# Editing a nanobody against a DUF302 domain-containing protein

Our target was a DUF302 domain-containing protein: MEALDLLKRFDDLIKSIEIIEYNEEERVSKLKIRVLLFDNSILWVREVKIREKLIAYSYYWLRSNGKIIIGWDNAPHHREISTFPHHKHVGKNIEPSHETNLEDVLEFIHSFYFE

Our binder began as this nanobody, numbered sequentially along its chain: QVQLVESGGGLVQPGGSLRLSCVASGFTFSSSRGNQMGWFRQAPGKEREGLSRIFLNRYGLTSYSDSVKGRFTISRDNAKNTVYLQMNSLKPEDTAVYYCARGSILADEPDEFEYWGQGTQVTVSS

In silico complex, binder last:
Amino acid sequence: MEALDLLKRFDDLIKSIEIIEYNEEERVSKLKIRVLLFDNSILWVREVKIREKLIAYSYYWLRSNGKIIIGWDNAPHHREISTFPHHKHVGKNIEPSHETNLEDVLEFIHSFYFE
Amino acid sequence: QVQLVESGGGLVQPGGSLRLSCVASGFTFSSSRGNQMGWFRQAPGKEREGLSRIFLNRYGLTSYSDSVKGRFTISRDNAKNTVYLQMNSLKPEDTAVYYCARGSILADEPDEFEYWGQGTQVTVSS
Repeated sequence: MEALDLLKRFDDLIKSIEIIEYNEEERVSKLKIRVLLFDNSILWVREVKIREKLIAYSYYWLRSNGKIIIGWDNAPHHREISTFPHHKHVGKNIEPSHETNLEDVLEFIHSFYFE
Repeated sequence: QVQLVESGGGLVQPGGSLRLSCVASGFTFSSSRGNQMGWFRQAPGKEREGLSRIFLNRYGLTSYSDSVKGRFTISRDNAKNTVYLQMNSLKPEDTAVYYCARGSILADEPDEFEYWGQGTQVTVSS
């Protein structure tokens, strides 16, 4: 599983990983992972792939109380954003974001602590 | 020692604008990973409320409370070690003492921020 291999490369960030959902049916795969970071913040990872192509993603970095630090996703709810359907949540704000993957998110979080 | 000093407050008419500055010393923005700067305010008899945040990493992402989004803009100048709050379309309910603060990225409520300025008064009145 590509997501787990990526997470292993960032083990200095990670306290634990919990796979909530993984299934693969008819060339569709769905993945939901809860990643507990070393500072007790949480990264939720959600991916949907069709024929190995990522079509929907959601990566939410949360405080331990569940409030959003930053969330990246491509749910098609914000048509006004110049990068539609790709966007990010910074706290309660919706902002433009180019297409994002799990590696980009992990690099962002890692840079915040180690750069 | 970390110090934060706000300036730019004053008396302004409704609909007017002010720009607040917060000059930091004792640390530099470009080397303060894991931290954010925020603007807060407190009106008499009310609790201190958060208005805006800016990350001190290379991405510099910002956020705003609903009460000021679209009217206020946070920014920073790393060379001057200064955070700004541009306040437009001011209303009488914006009357408060405005504070600059520094905290970790995990800080959310005011009591979780480590360093505070002494505040600058903003009064919006005709």

Every structure and effect we will discuss was computed by a prediction model rather than measured.

## 1. I105V

Compared with the starting design, our first baseline, the binder carrying I105V showed essentially no change in predicted affinity. In CDR3, isoleucine had rested against target W61, I69 and F112. The shorter valine kept only W61, while binder R33 picked up target Y113, perhaps compensating. We stayed with isoleucine.

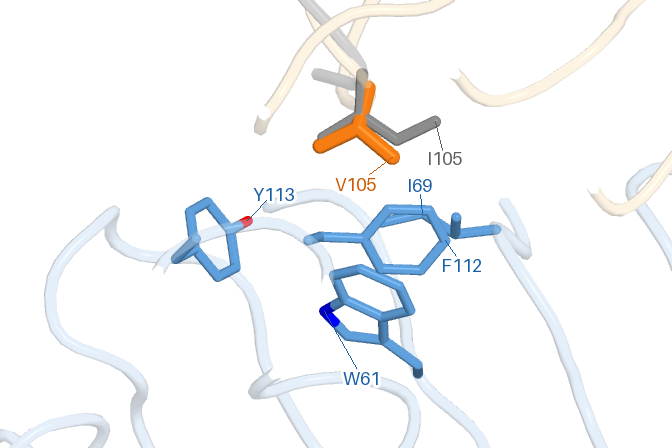
I105V, with the old side chain in gray, the new one in orange, and target W61, I69, F112 and Y113 in blue. These views use one predicted model apiece and draw its polar contacts as dashes; the text goes by what most predictions agree on, which may be fewer bonds.

## 2. N57M

The mutant bearing N57M underperformed the baseline in the prediction. This CDR2 asparagine had touched target F112, but with methionine the model could not place the binder reliably. A longer, nonpolar side chain may have fitted poorly, and we kept asparagine.

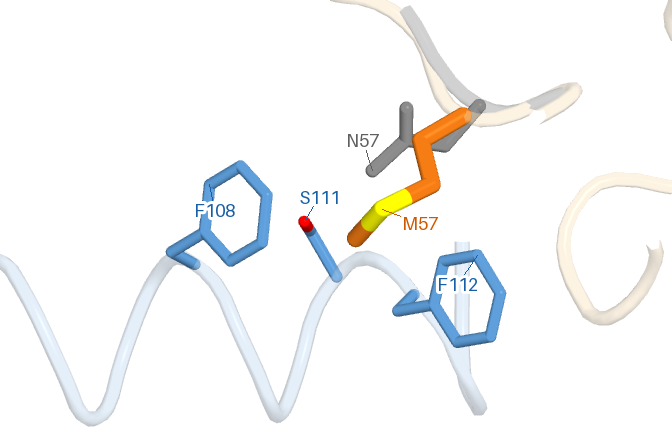
N57M laid onto the earlier design's pose, beside target F108, S111 and F112.

## 3. D108E

The model said D108E left the interface about as strong as before. In CDR3, aspartate had touched target R63 and formed a salt bridge with K67; glutamate instead met target K92 and hydrogen-bonded to its backbone. Binder E109 lost its own bridge to target K67, while binder E112 gained one to target R63. The trade apparently came out even, and aspartate stayed.

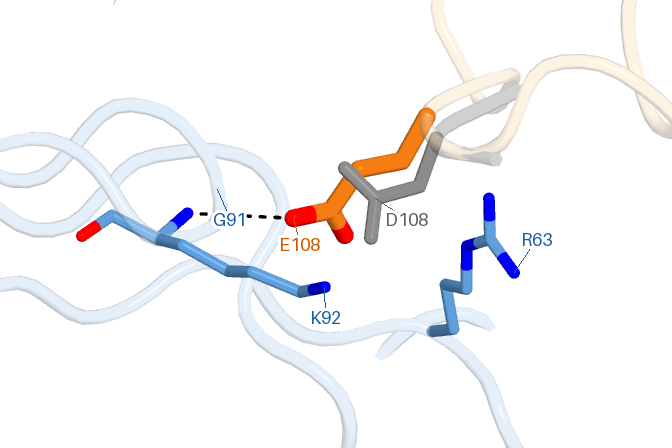
D108E near target R63, G91 and K92, with the old binder laid onto the new pose.

## 4. R58Y+E109Q

Relative to the baseline, the binder carrying R58Y+E109Q lost predicted affinity. Both edits removed a charge from a salt bridge: R58 in CDR2 had paired with target E115, and E109 in CDR3 with target K67. With two edits and no dependable pose, we could not divide the blame. Neither went forward.

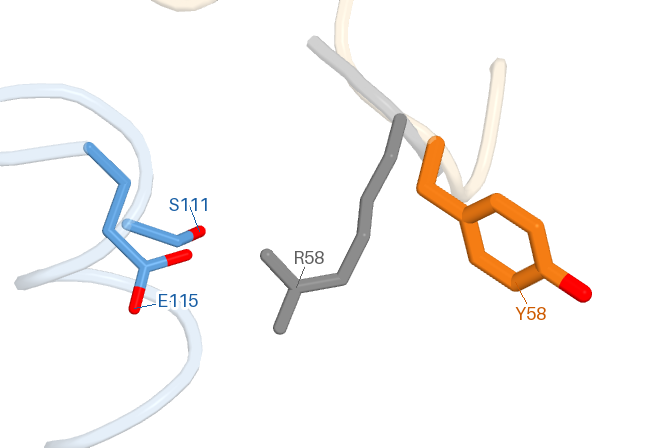
R58Y beside target S111 and E115.

## 5. R58Q

The mutant bearing R58Q was predicted to underperform the baseline. Its placement was uncertain, but glutamine, like tyrosine, lacked the positive charge that had paired with target E115. That suggested the salt bridge mattered, and we retained arginine.

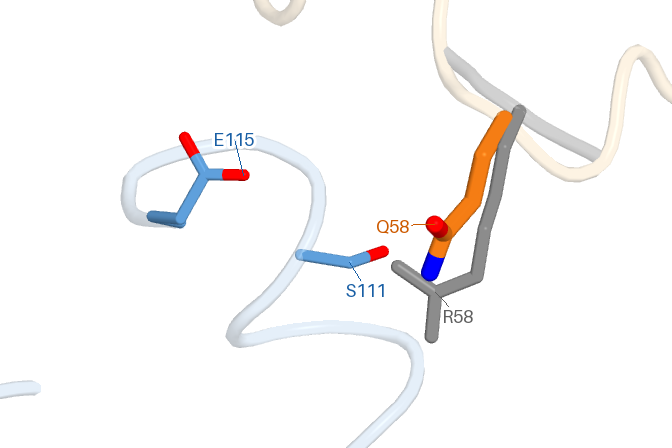
R58Q beside target S111 and E115.

## 6. Y59W+T62V

According to the model, Y59W+T62V weakened the interface. In CDR2, Y59 had leaned on target F108, whereas T62 had only grazed target V90 and E95. Tryptophan's bulk or the loss of threonine's hydroxyl could have been responsible, but no reliable pose emerged to help us decide. Both edits were dropped.

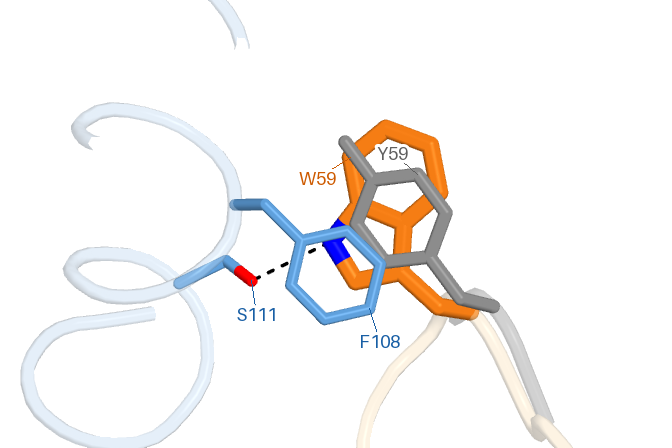
Y59W near target F108 and S111.

## 7. Q36A+F55Y

Against the baseline, the binder carrying Q36A+F55Y showed a loss of computed affinity. Q36 in CDR1 had made no consistent target contact, while F55 in CDR2 had sat among target I70, F108 and F112. Pushing a hydroxyl into that greasy patch was a plausible cost, although the pose was uncertain and alanine might have altered the binder's own loop. We kept neither edit.

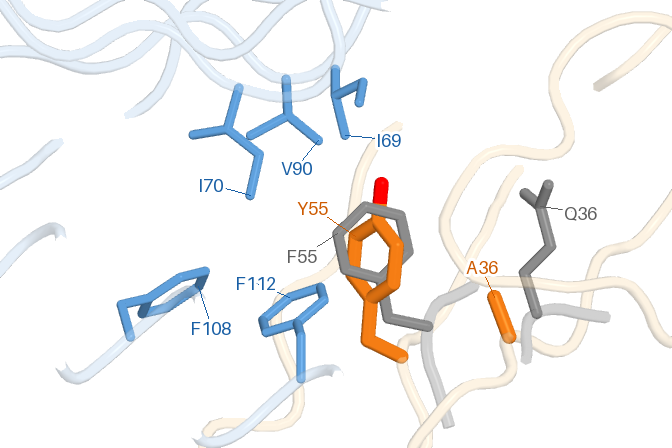
Q36A+F55Y with target I69, I70, V90, F108 and F112.

## 8. I105P

The binder bearing I105P fared worse than the baseline in the prediction. Isoleucine had reached target W61, I69 and F112; with proline, the model settled on no clear arrangement. Remember that valine was tolerated here, so the trouble may have been proline's constraint on the CDR3 backbone more than its size. Isoleucine remained.

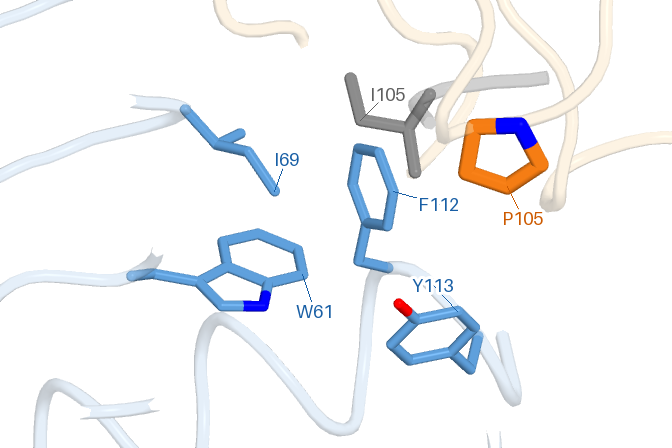
I105P near target W61, I69, F112 and Y113.

## 9. Y59F+D108Q

The model said Y59F+D108Q strengthened the interface. Where tyrosine had touched target F108, phenylalanine also reached E107 and S111. Glutamine exchanged aspartate's contacts with target R63 and K67 for a hydrogen bond to the backbone of target I68.

Elsewhere, binder F55 reached target V90, and binder S63 hydrogen-bonded to target N93 and E95, while binder L61 and E109 let go of target I70 and K67, respectively. This mutant alone could not tell us which edit helped. Both entered the new baseline.

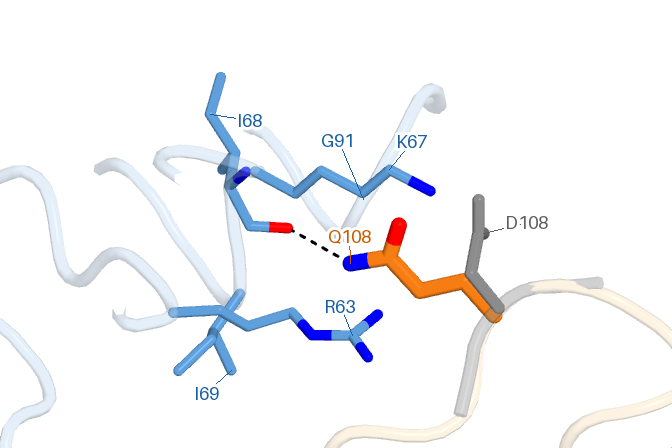
D108Q near target R63, K67, I68, I69 and G91, with the old binder laid onto the new pose.

## 10. L106F

Compared with that new baseline, the binder carrying L106F gained predicted affinity. This CDR3 position kept its backbone hydrogen bond to target R63 and its contact with I69, and the ring now lay against R63 as well. Aromatic faces often suit arginine, which may explain the gain even though binder F55 lost touch with target F108. We carried L106F forward.

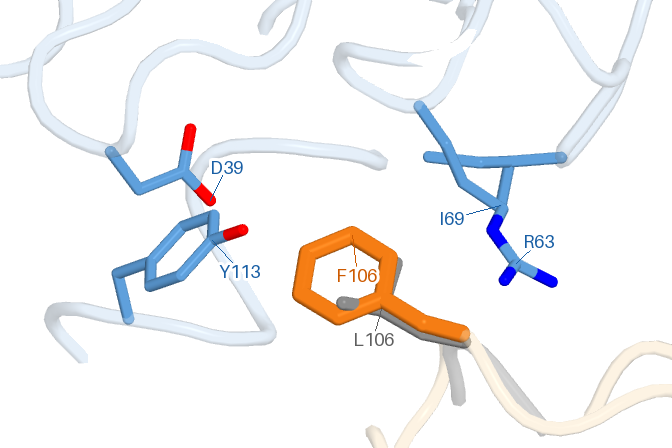
L106F with target D39, R63, I69 and Y113.

## 11. F55H+Q108I

The mutant bearing F55H+Q108I fell far below the baseline in the prediction. Binder F55 had nestled against target I70, V90 and F112, and binder Q108 had bonded to the backbone of target I68. Histidine brought polarity to a hydrophobic site, while isoleucine's side chain could offer no hydrogen bond. Either might have hurt, and the pose was unresolved. Both were discarded.

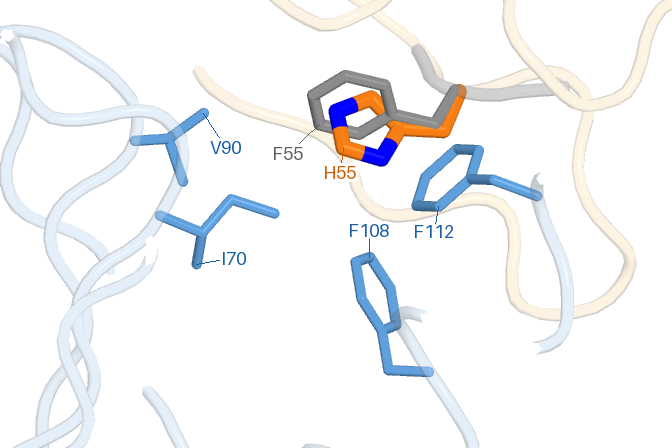
F55H laid onto the earlier design's pose, among target I70, V90, F108 and F112.

## 12. R33K

In the model, R33K left the strength of the interface about the same. In CDR1, lysine still touched target E115 but lacked arginine's hydrogen bond to its backbone. That bond therefore seemed dispensable, though the baseline kept arginine.

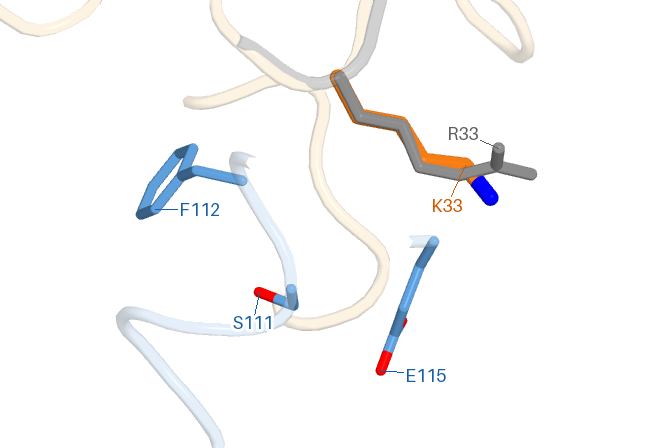
R33K near target S111, F112 and E115.

## 13. F59R

Next to the baseline, the binder carrying F59R showed a large loss of predicted affinity. Phenylalanine had covered E107, F108 and S111 on a target helix. You might have expected arginine to pair with that glutamate, but no convincing pose appeared. The surface seemed to prefer a ring, and phenylalanine stayed.

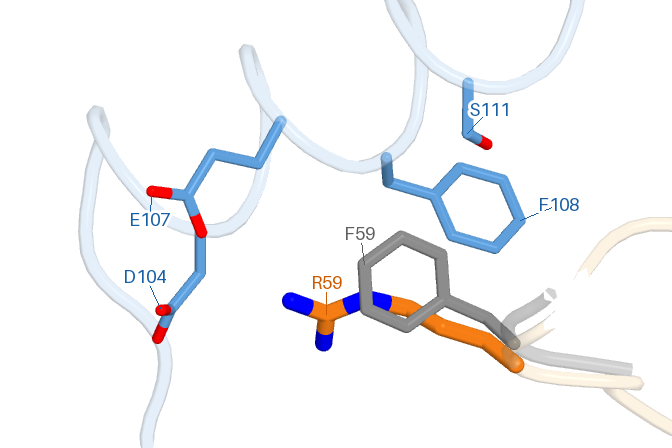
F59R beside target D104, E107, F108 and S111.

## 14. N57V

The binder bearing N57V was predicted to perform far worse than the baseline. By now, asparagine lay against target S111 and F112 and hydrogen-bonded to that serine. The valine mutant could not be placed with confidence. Together with methionine's result, this pointed to a need for a compact polar side chain, and we kept asparagine.

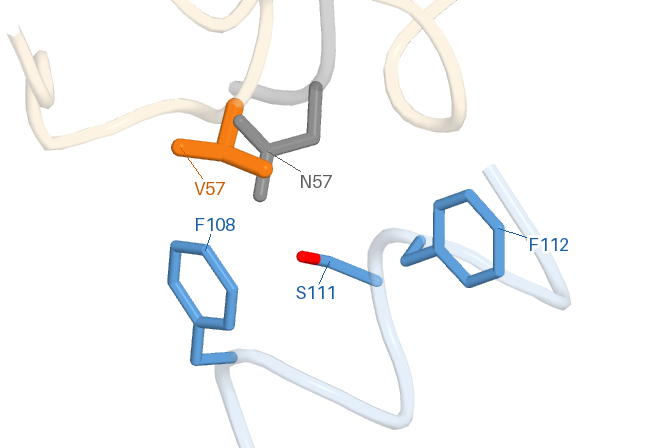
N57V beside target F108, S111 and F112.

## 15. L61T

The model indicated that L61T strengthened the interface. This CDR2 leucine had touched target I70, K88, V90 and F108, and threonine retained only F108. Binder S63 also lost its hydrogen bonds to target N93 and E95. So the contacts did not explain the gain, but L61T joined the baseline.

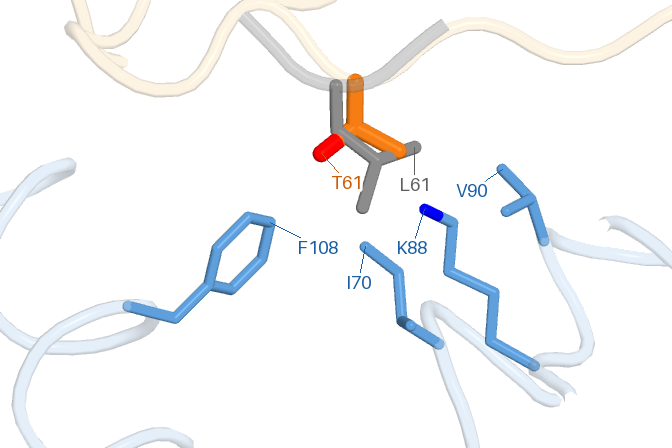
L61T with target I70, K88, V90 and F108.

## 16. F59Y

The mutant bearing F59Y performed like the baseline in the prediction. Both rings rested on target F108 and S111, and we stayed with phenylalanine. Notice that this reversal hinted that D108Q had driven the earlier paired gain, although the binder had changed in between.

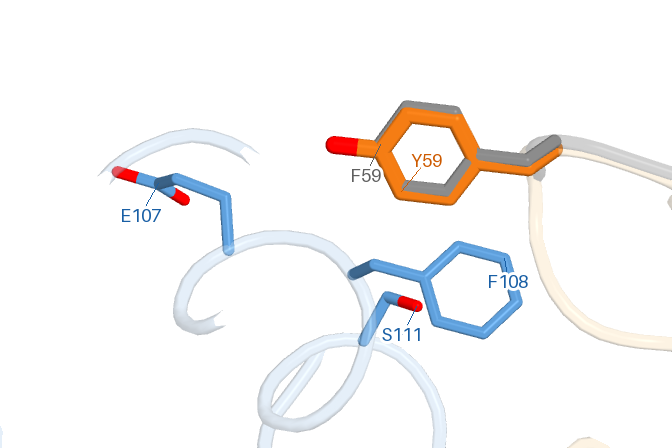
F59Y beside target E107, F108 and S111.

## What the predictions favored

The best design carried Y59F+L61T+L106F+D108Q and, with a confidently modelled interface, was predicted to be far better than the start.

Here was its sequence: QVQLVESGGGLVQPGGSLRLSCVASGFTFSSSRGNQMGWFRQAPGKEREGLSRIFLNRFGTTSYSDSVKGRFTISRDNAKNTVYLQMNSLKPEDTAVYYCARGSIFAQEPDEFEYWGQGTQVTVSS

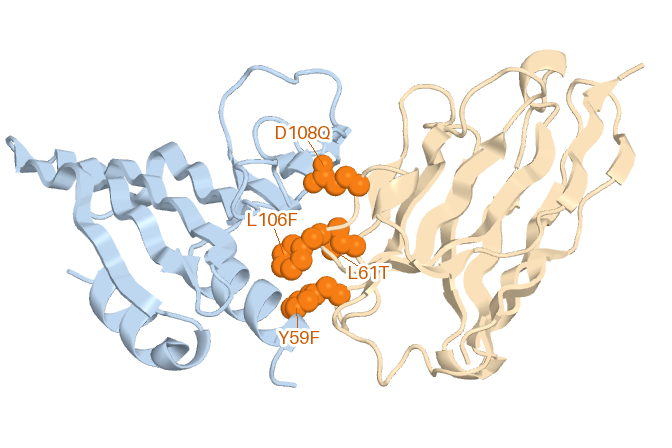
The final complex, with the target in pale blue, the binder in pale orange, and side chains that differ from the start as orange spheres.

So what did this target want? In CDR2, the predictions favored phenylalanine at 55 against target I70, V90 and F112, a small polar asparagine at 57 beside target S111, and a positive charge at 58 facing target E115. Binder position 59 accepted phenylalanine or tyrosine against target F108, and threonine beat leucine at binder position 61 for reasons that remained unclear.

In CDR3, they favored a branched hydrophobic residue at 105 against target W61, an aromatic ring at 106 against target R63 and I69, and probably a neutral amide at 108 reaching the backbone of target I68. Around these, binder K69, E109 and E112 formed modelled salt bridges with target E95, K92 and R63, respectively, though none was tested alone.

As for what to avoid in the binder, the predictions argued against nonpolar residues at 57, losing the charge at 58, arginine at 59 and proline at 105. More polar rings at 55, tryptophan at 59 and isoleucine at 108 were also suspect, but we saw those only alongside other edits.